Engineer: The target is the colicin-D immunity protein from Gammaproteobacteria: MSKIKLIELGKDFLNKKITADDFVSNIVLARRELYGVEEPNKDINHCGGELFIIADCYNPEPDRESYELDEAGLRNEVRATLEKFKLL

The starting binder is a nanobody: QVQLVESGGGLVQAGGSLRLSCAASGRTDGLVVMGWYRQAPGKQRELVAAIIGSHHTVYGDFVKGRFTISRGNAKNTVYLQMNSLSVEDTAVYYCAASDQYPVVTILRNPSNYQYWGQGTQVTVSS

This is the structural model for those sequences.
Amino acid sequence: MSKIKLIELGKDFLNKKITADDFVSNIVLARRELYGVEEPNKDINHCGGELFIIADCYNPEPDRESYELDEAGLRNEVRATLEKFKLL
Amino acid sequence: QVQLVESGGGLVQAGGSLRLSCAASGRTDGLVVMGWYRQAPGKQRELVAAIIGSHHTVYGDFVKGRFTISRGNAKNTVYLQMNSLSVEDTAVYYCAASDQYPVVTILRNPSNYQYWGQGTQVTVSS
């Protein structure tokens, strides 16, 4: 099991293979399963952490706070994150 | 442990600009949010701006495009560029940071931040 799974979830979400709800729930589950797993690729490790941070801010409800993300915002942030680490 | 040190505050005329800096030192590689809060006398501490992760920024409603939060080349420094200042912006400005999740819990309530600077006074004269 590898932290590349987090990157794959991000790409699947951008490619509309999974929904925003599925992306967020699977990111949480994958991070939990990967607890304590060492990732030697620094960019994969940091990008995976960033994707979790972004997923943590997702709220699909219209009463969301200004720091929370709707689906469009989540998609923009996931794309920006993968591009920053050159993994897109 | 993380230490936060603010600088750049002072006295400025209305319409003027200031740039605040916050330098983080110590065990900073786990920080997930850094930001600026302000507190005027008799008021509650309120969000000015925050960076979540490496690039997701949020601003308090009163900012209305006047302030910009940014990160320095070394990710341990955060800046707040404040333009078009008014007397209503007079306050002590605090740097805050957290290494904990969920991030939204931290942002909802300033008391949930783990690390705070000592604050820097910004005074805007008319």
């Amino acid at each position: 099991m590898s932290k590349i799974k987090l990157i794959e979830l991000g790409k699947d979400f951008l490619n509309k293979k999974i929904t925003a709800d599925d992306f967020v729930s699977n990111i949480v589950l994958a991070r939990r399963e990967l607890y304590g797993v060492e990732e030697p690729n620094k960019d994969i490790n940091h990008c995976g952490g960033e994707l979790f941070i972004i997923a943590d801010c997702y709220n699909p409800e219209p009463d969301r706070e200004s720091y929370e993300l709707d689906e469009a915002g989540l998609r923009n942030e996931v794309r920006a994150t993968l591009e920053k680490f050159k993994l897109l | 442990q993380v230490q936060l040190v603010e600088s750049g505050g002072g006295l400025v005329q209305a319409g003027g600009s200031l740039r605040l800096s916050c330098a983080a030192s110590g065990r900073t590689d786990g920080l997930v949010v850094m930001g600026w809060y302000r507190q005027a006398p008799g008021k509650q501490r309120e969000l000015v701006a925050a960076i979540i992760g490496s690039h997701h920024t949020v601003y308090g409603d009163f900012v209305k495009g006047r302030f910009t939060i940014s990160r320095g080349n070394a990710k341990n420094t955060v800046y707040l560029q404040m333009n078009s200042l008014s007397v209503e912006d007079t306050a002590v400005y605090y740097c805050a940071a957290s290494d904990q999740y969920p991030v939204v819990t931290i942002l909802r309530n300033p008391s949930n931040y783990q690390y705070w600077g000592q604050g820097t006074q910004v005074t805007v004269s008319s």

How does it sit?

Analyst: Every structure and binding effect here is computed, not measured. Numbering runs sequentially along each chain, without an antibody scheme.

In the binder's CDR1, V32 rests on target I53. In CDR2, S54 hydrogen-bonds to target E50 and K84, and H55 to target E77 and T81, while I52, H56 and V58 meet target C57, E77 and Y67, respectively. In CDR3, Y101 lies against target F52 and I53, and the V103 backbone bonds to target D56. Binder V104, L107 and R108 gather around the target loop carrying Y67 and E68.

Engineer: If this design acquires Y59→F, which way does binding move?

Analyst: Probably nowhere; the prediction stays about flat. This CDR2 residue has no lasting contact with the target, with or without its hydroxyl. The starting design remains the running best.

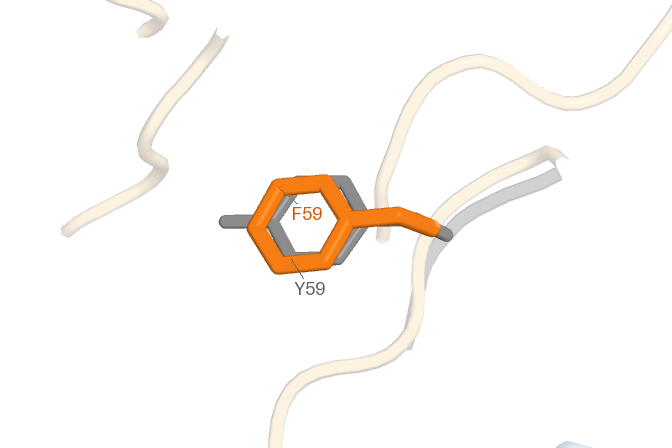
Binder Y59→F, with the old side chain gray and the new one orange; target residues, blue in close-ups, are too distant to appear. In every panel, a dashed line is a polar contact in that particular model; some don't hold up in repeat predictions, and the text doesn't count them.

Engineer: Is binding worse or better with V32→T and S54→G?

Analyst: Neither; it is predicted to be much the same, and the swaps are not kept. Threonine, shaped like valine, still rests on target I53. Glycine gives up serine's hydrogen bonds and only grazes target E50 and K84. Binder H55 also loses its bond to target T81, while binder H56 gains one to the target's Y67 backbone, which may partly compensate.

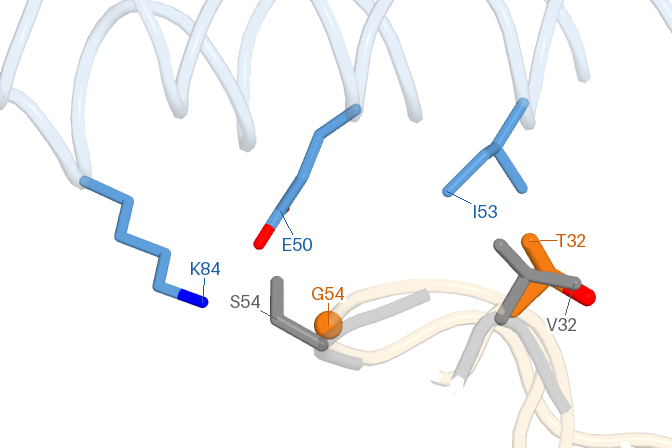
Binder V32→T and S54→G, with target E50, I53 and K84.

Engineer: Tell me whether the S54→N mutant gains or loses affinity.

Analyst: It loses predicted affinity, and the model cannot place it reliably. Since glycine is tolerated here, at least alongside T32, lost bonds alone seem an unlikely cause. Asparagine may be too large for the space beside target E50 and K84.

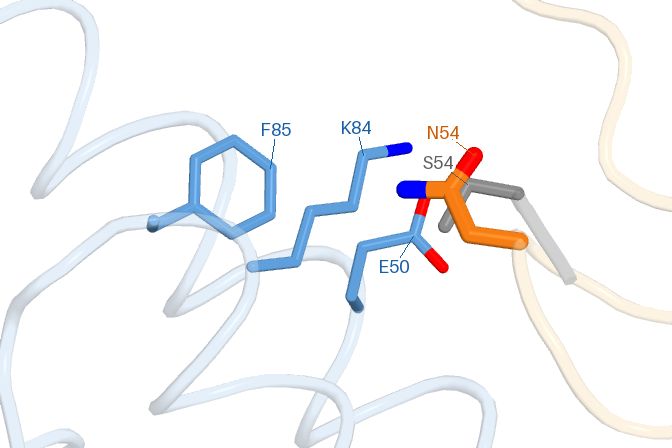
Binder S54→N, with target E50, K84 and F85.

Engineer: How does binding shift, if at all, with Y101→F?

Analyst: It shifts upward in the prediction, and F101 joins the running best. The ring keeps target F52 and I53 and now also meets D56. Shedding the hydroxyl plausibly lets it settle better on this largely nonpolar helical patch. Elsewhere, binder H56 gains a hydrogen bond to the target's Y67 backbone, while H55 loses its bond to target T81 and R108 its salt bridge to target E68.

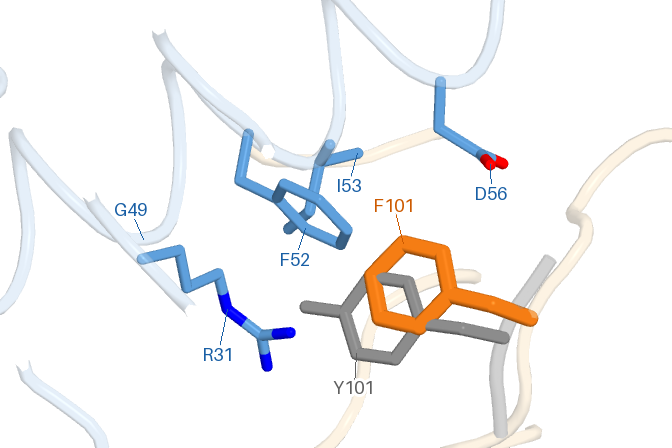
Binder Y101→F, with target R31, F52, I53 and D56.

Engineer: In the model, do M34→T and H55→R tighten or loosen the complex?

Analyst: They tighten it, and both carry forward. Binder position 34 has no steady target contact either way. At 55, histidine leans on target T81, whereas arginine forms a salt bridge with target E77 and lies against A80. Binder H56 loses its contact with that glutamate. The new charge pair is a plausible cause, but the swaps arrive together, so neither earns separate credit.

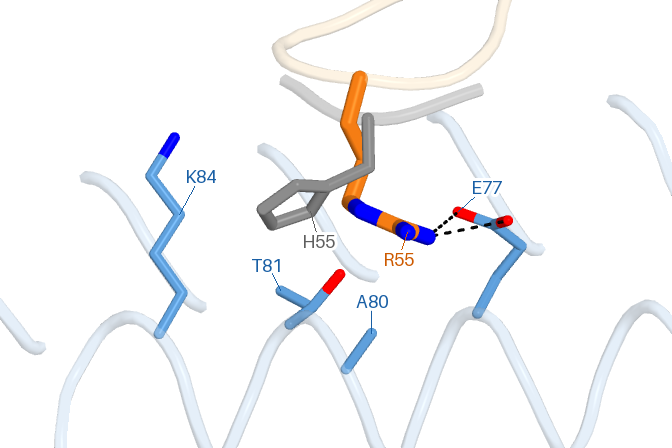
Binder H55→R, with target E77, A80, T81 and K84.

Engineer: Suppose the running best acquires F101→Y and V104→I. Where does binding go?

Analyst: Steeply downward, the model predicts. Restoring the hydroxyl costs the ring its contact with target D56. Isoleucine keeps target Y67 and E68 and adds C57, which binder V103 stops touching. Binder R108 meets target Y67 and regains its bridge to E68, without rescuing the mutant. Tyrosine is already the less favored ring, but isoleucine's share of the loss is unclear.

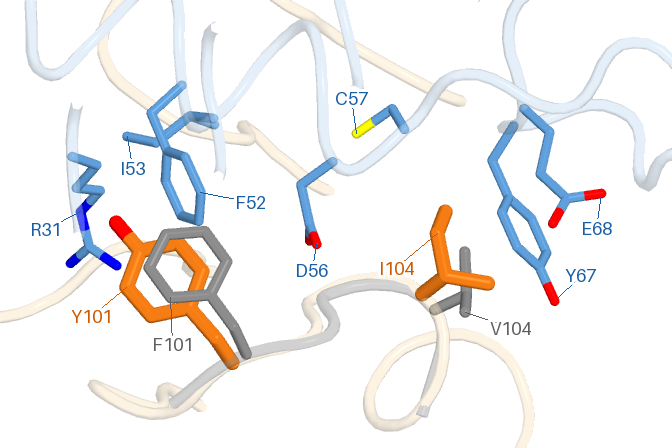
Binder F101→Y and V104→I, with target F52, I53, D56, C57, Y67 and E68.

Engineer: Is binding better or worse with G53→K and V103→F?

Analyst: Far worse in the prediction, with no dependable placement. In the running best, G53 just brushes target E50 and I53, while V103 sits against target C57 and bonds through its backbone to D56. Both swaps add considerable bulk, so crowding at either site could be responsible.

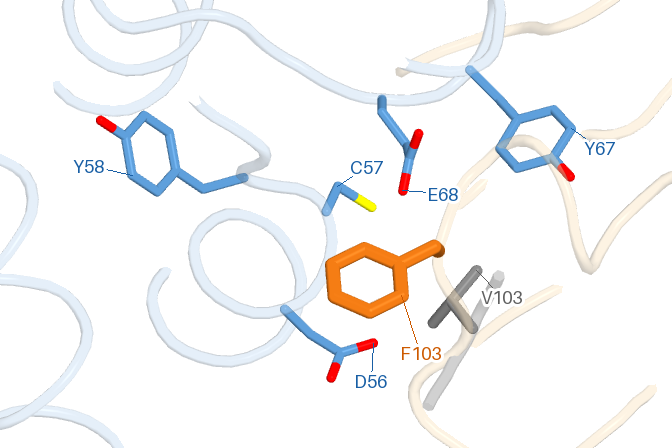
Binder V103→F, laid onto the earlier design's pose, with target D56, C57, Y67 and E68.

Engineer: Does the V32→W mutant gain or lose affinity?

Analyst: It loses affinity in the model. Valine touches target I53, and tryptophan reaches G49 and E50 as well, so the contacts alone don't explain the drop. Perhaps the large ring fits awkwardly against the helix. Touching more of a target need not mean fitting it better.

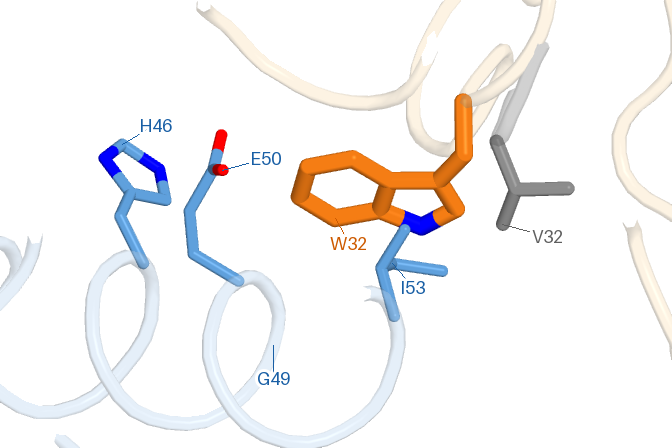
Binder V32→W, with target H46, G49, E50 and I53.

Engineer: Can you tell me how binding shifts with G53→I and S54→N?

Analyst: Predicted binding shifts sharply downward, and no trustworthy pose emerges. Asparagine again replaces the serine that bonds to target E50 and K84, a swap already unfavorable alone. Isoleucine may add crowding or restrict a turn that glycine permits, though its effect is not isolated.

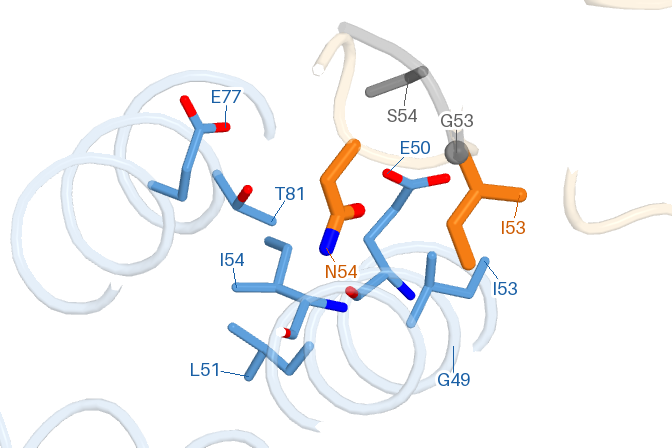
Binder G53→I and S54→N, overlaid on the earlier pose, with target E50, I53, E77 and T81.

Engineer: Do V104→W and L107→H tighten or loosen the modelled complex?

Analyst: They loosen it greatly, leaving its arrangement uncertain. Binder V104 and L107 both lie against target Y67, with V104 also touching E68. A much larger ring at one site and a more polar residue at the other could each disrupt this nonpolar cover for the tyrosine.

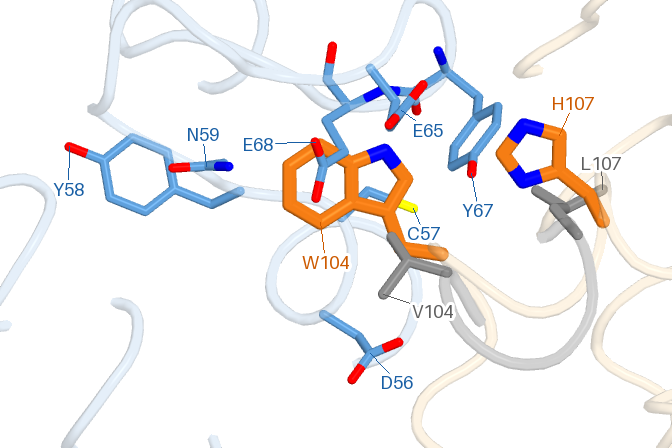
Binder V104→W and L107→H, placed on the earlier pose, with target C57, E65, Y67 and E68.

Engineer: If the running best takes F101→I, which direction does binding move?

Analyst: Downward, by a wide predicted margin. Phenylalanine spans target F52, I53 and D56, while isoleucine keeps only F52, and binder V103 loses target C57. Binder R108 gains a hydrogen bond and packing with target Y67 and a salt bridge with E68, but these fall short. Being hydrophobic is apparently not enough at 101; the flat ring's reach seems to matter.

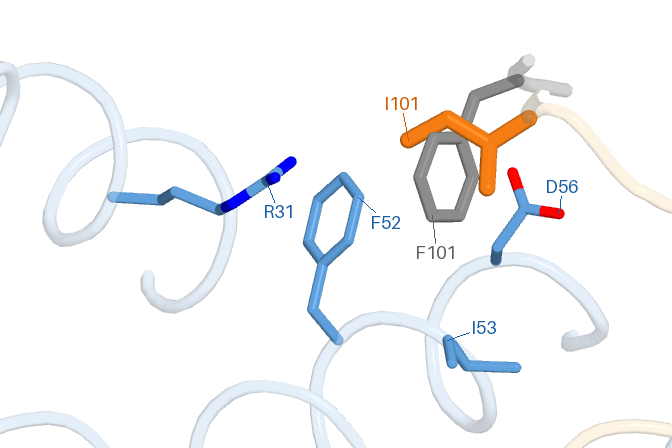
Binder F101→I, with target R31, F52, I53 and D56.

Engineer: Is binding worse or better with I52→T?

Analyst: Much worse, as computed, and the mutant has no convincing pose. Isoleucine rests on target C57 in the running best. Threonine is shorter and polar, so it may leave a gap or bury a hydroxyl without a partner.

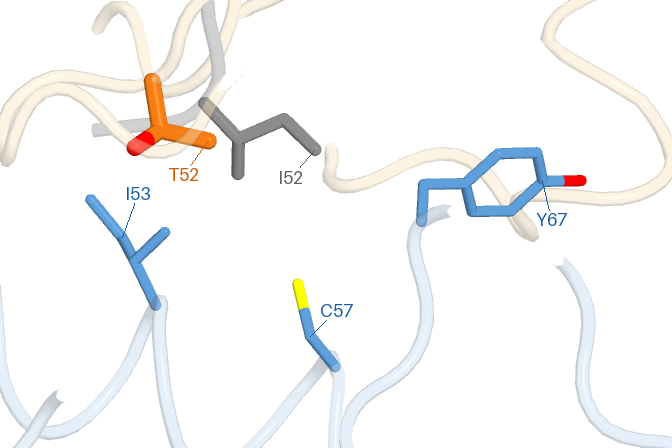
Binder I52→T, laid onto the earlier pose, with target I53, C57 and Y67.

Engineer: Tell me whether the mutant with V32→I and V103→A gains or loses affinity.

Analyst: It loses a great deal of predicted affinity and cannot be positioned with confidence. Isoleucine adds bulk against target I53, while alanine trims the side chain that meets target C57. Alanine could still make the backbone bond to target D56, so lost packing is a reasonable suspect, but either swap may contribute.

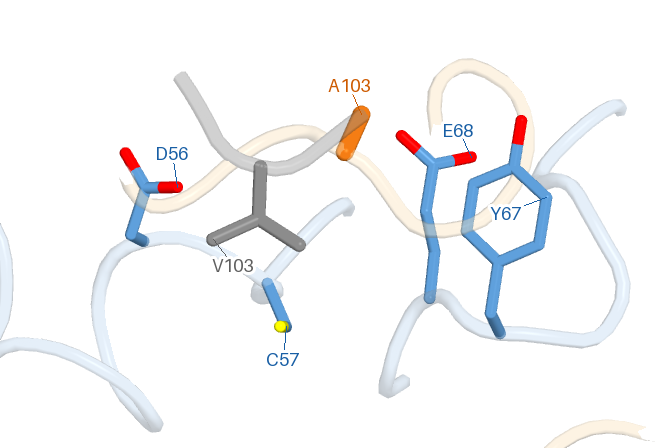
Binder V103→A, overlaid on the earlier pose, with target D56, C57, Y67 and E68.

Engineer: How does binding shift, if at all, with H56→R?

Analyst: It shifts upward in the model, and R56 enters the running best. Arginine keeps histidine's hydrogen bond to the target's Y67 backbone and adds packing against target C57, L69 and E77. Its long chain seems to fill the space between helices and loop, and its charge may suit the acidic surroundings. The gain comes even though binder I52 loses target C57 and binder R55 loses target A80.

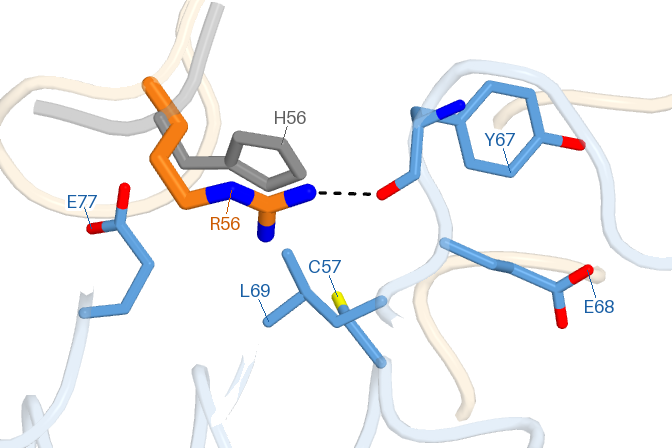
Binder H56→R, with target C57, Y67, L69 and E77.

Engineer: In the model, does R56→P tighten or loosen the complex?

Analyst: It loosens it severely, and no reliable pose remains. Proline lacks arginine's reach toward target C57, L69 and E77 and cannot donate a hydrogen bond to the Y67 backbone. Its rigid ring may also distort CDR2. Arginine stays.

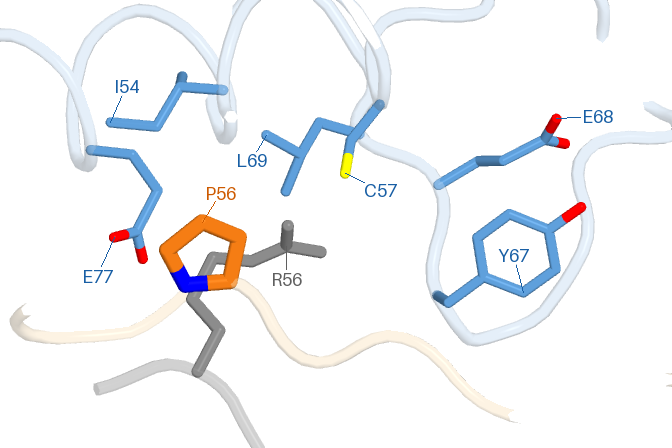
Binder R56→P, with target C57, Y67, L69 and E77.

Engineer: If the running best acquires V104→G, which way does binding move?

Analyst: Far downward, by prediction, with the placement unresolved. Glycine removes the side chain lying against target Y67 and E68 and may make CDR3 floppier. As a lone swap, it suggests that valine itself matters here.

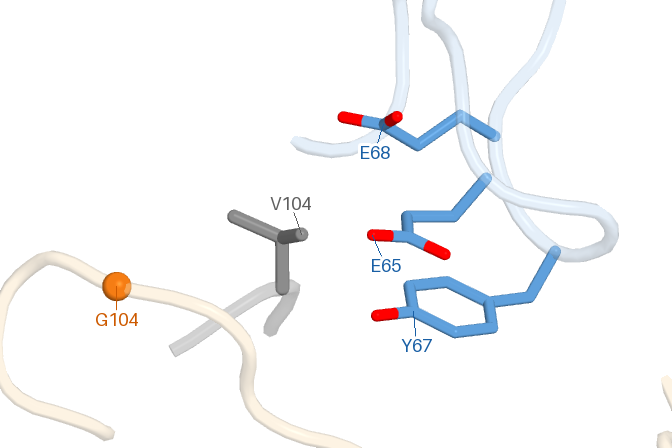
Binder V104→G, placed on the earlier pose, with target E65, Y67 and E68.

Engineer: Which design comes out best overall?

Analyst: The one carrying M34→T, H55→R, H56→R and Y101→F. Its predicted binding is far better than the starting design's, with moderate confidence in the interface. Its sequence is: QVQLVESGGGLVQAGGSLRLSCAASGRTDGLVVTGWYRQAPGKQRELVAAIIGSRRTVYGDFVKGRFTISRGNAKNTVYLQMNSLSVEDTAVYYCAASDQFPVVTILRNPSNYQYWGQGTQVTVSS

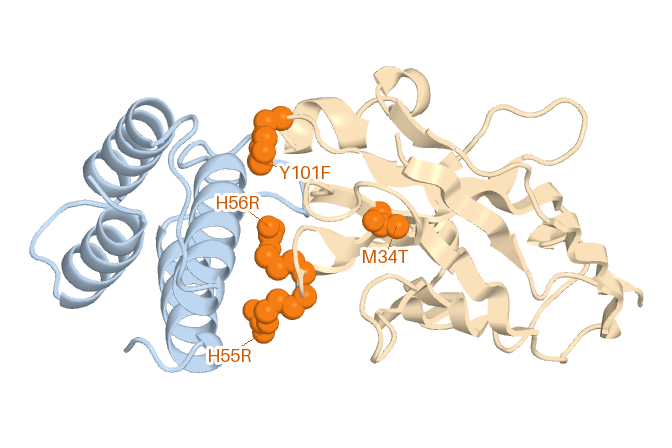
The whole final complex, with the target pale blue, the binder pale orange and the side chains that differ from the start as orange spheres.

Engineer: So what does this target want from a binder?

Analyst: The predictions favor phenylalanine at binder 101, across target F52, I53 and D56, and arginine at binder 56, reaching target C57, L69, E77 and the Y67 backbone. Single swaps support both. Arginine at binder 55 pairs with target E77, though its benefit is not separated from that of T34.

Around these, they favor keeping medium-sized nonpolar side chains: V32 on target I53, V103 on target C57, and I52, V104 and L107 around target Y67. Small residues seem to suit binder 53 and 54, beside target E50. Binder R108 ends up paired with target E65, and its bridge to E68 appears dispensable.

They argue against tryptophan at binder 32, threonine at 52, asparagine at 54, proline at 56, tyrosine or isoleucine at 101, and glycine at 104. Enlarging 53 or 104, resizing 103 and putting histidine at 107 also look risky, although that evidence comes only from paired swaps.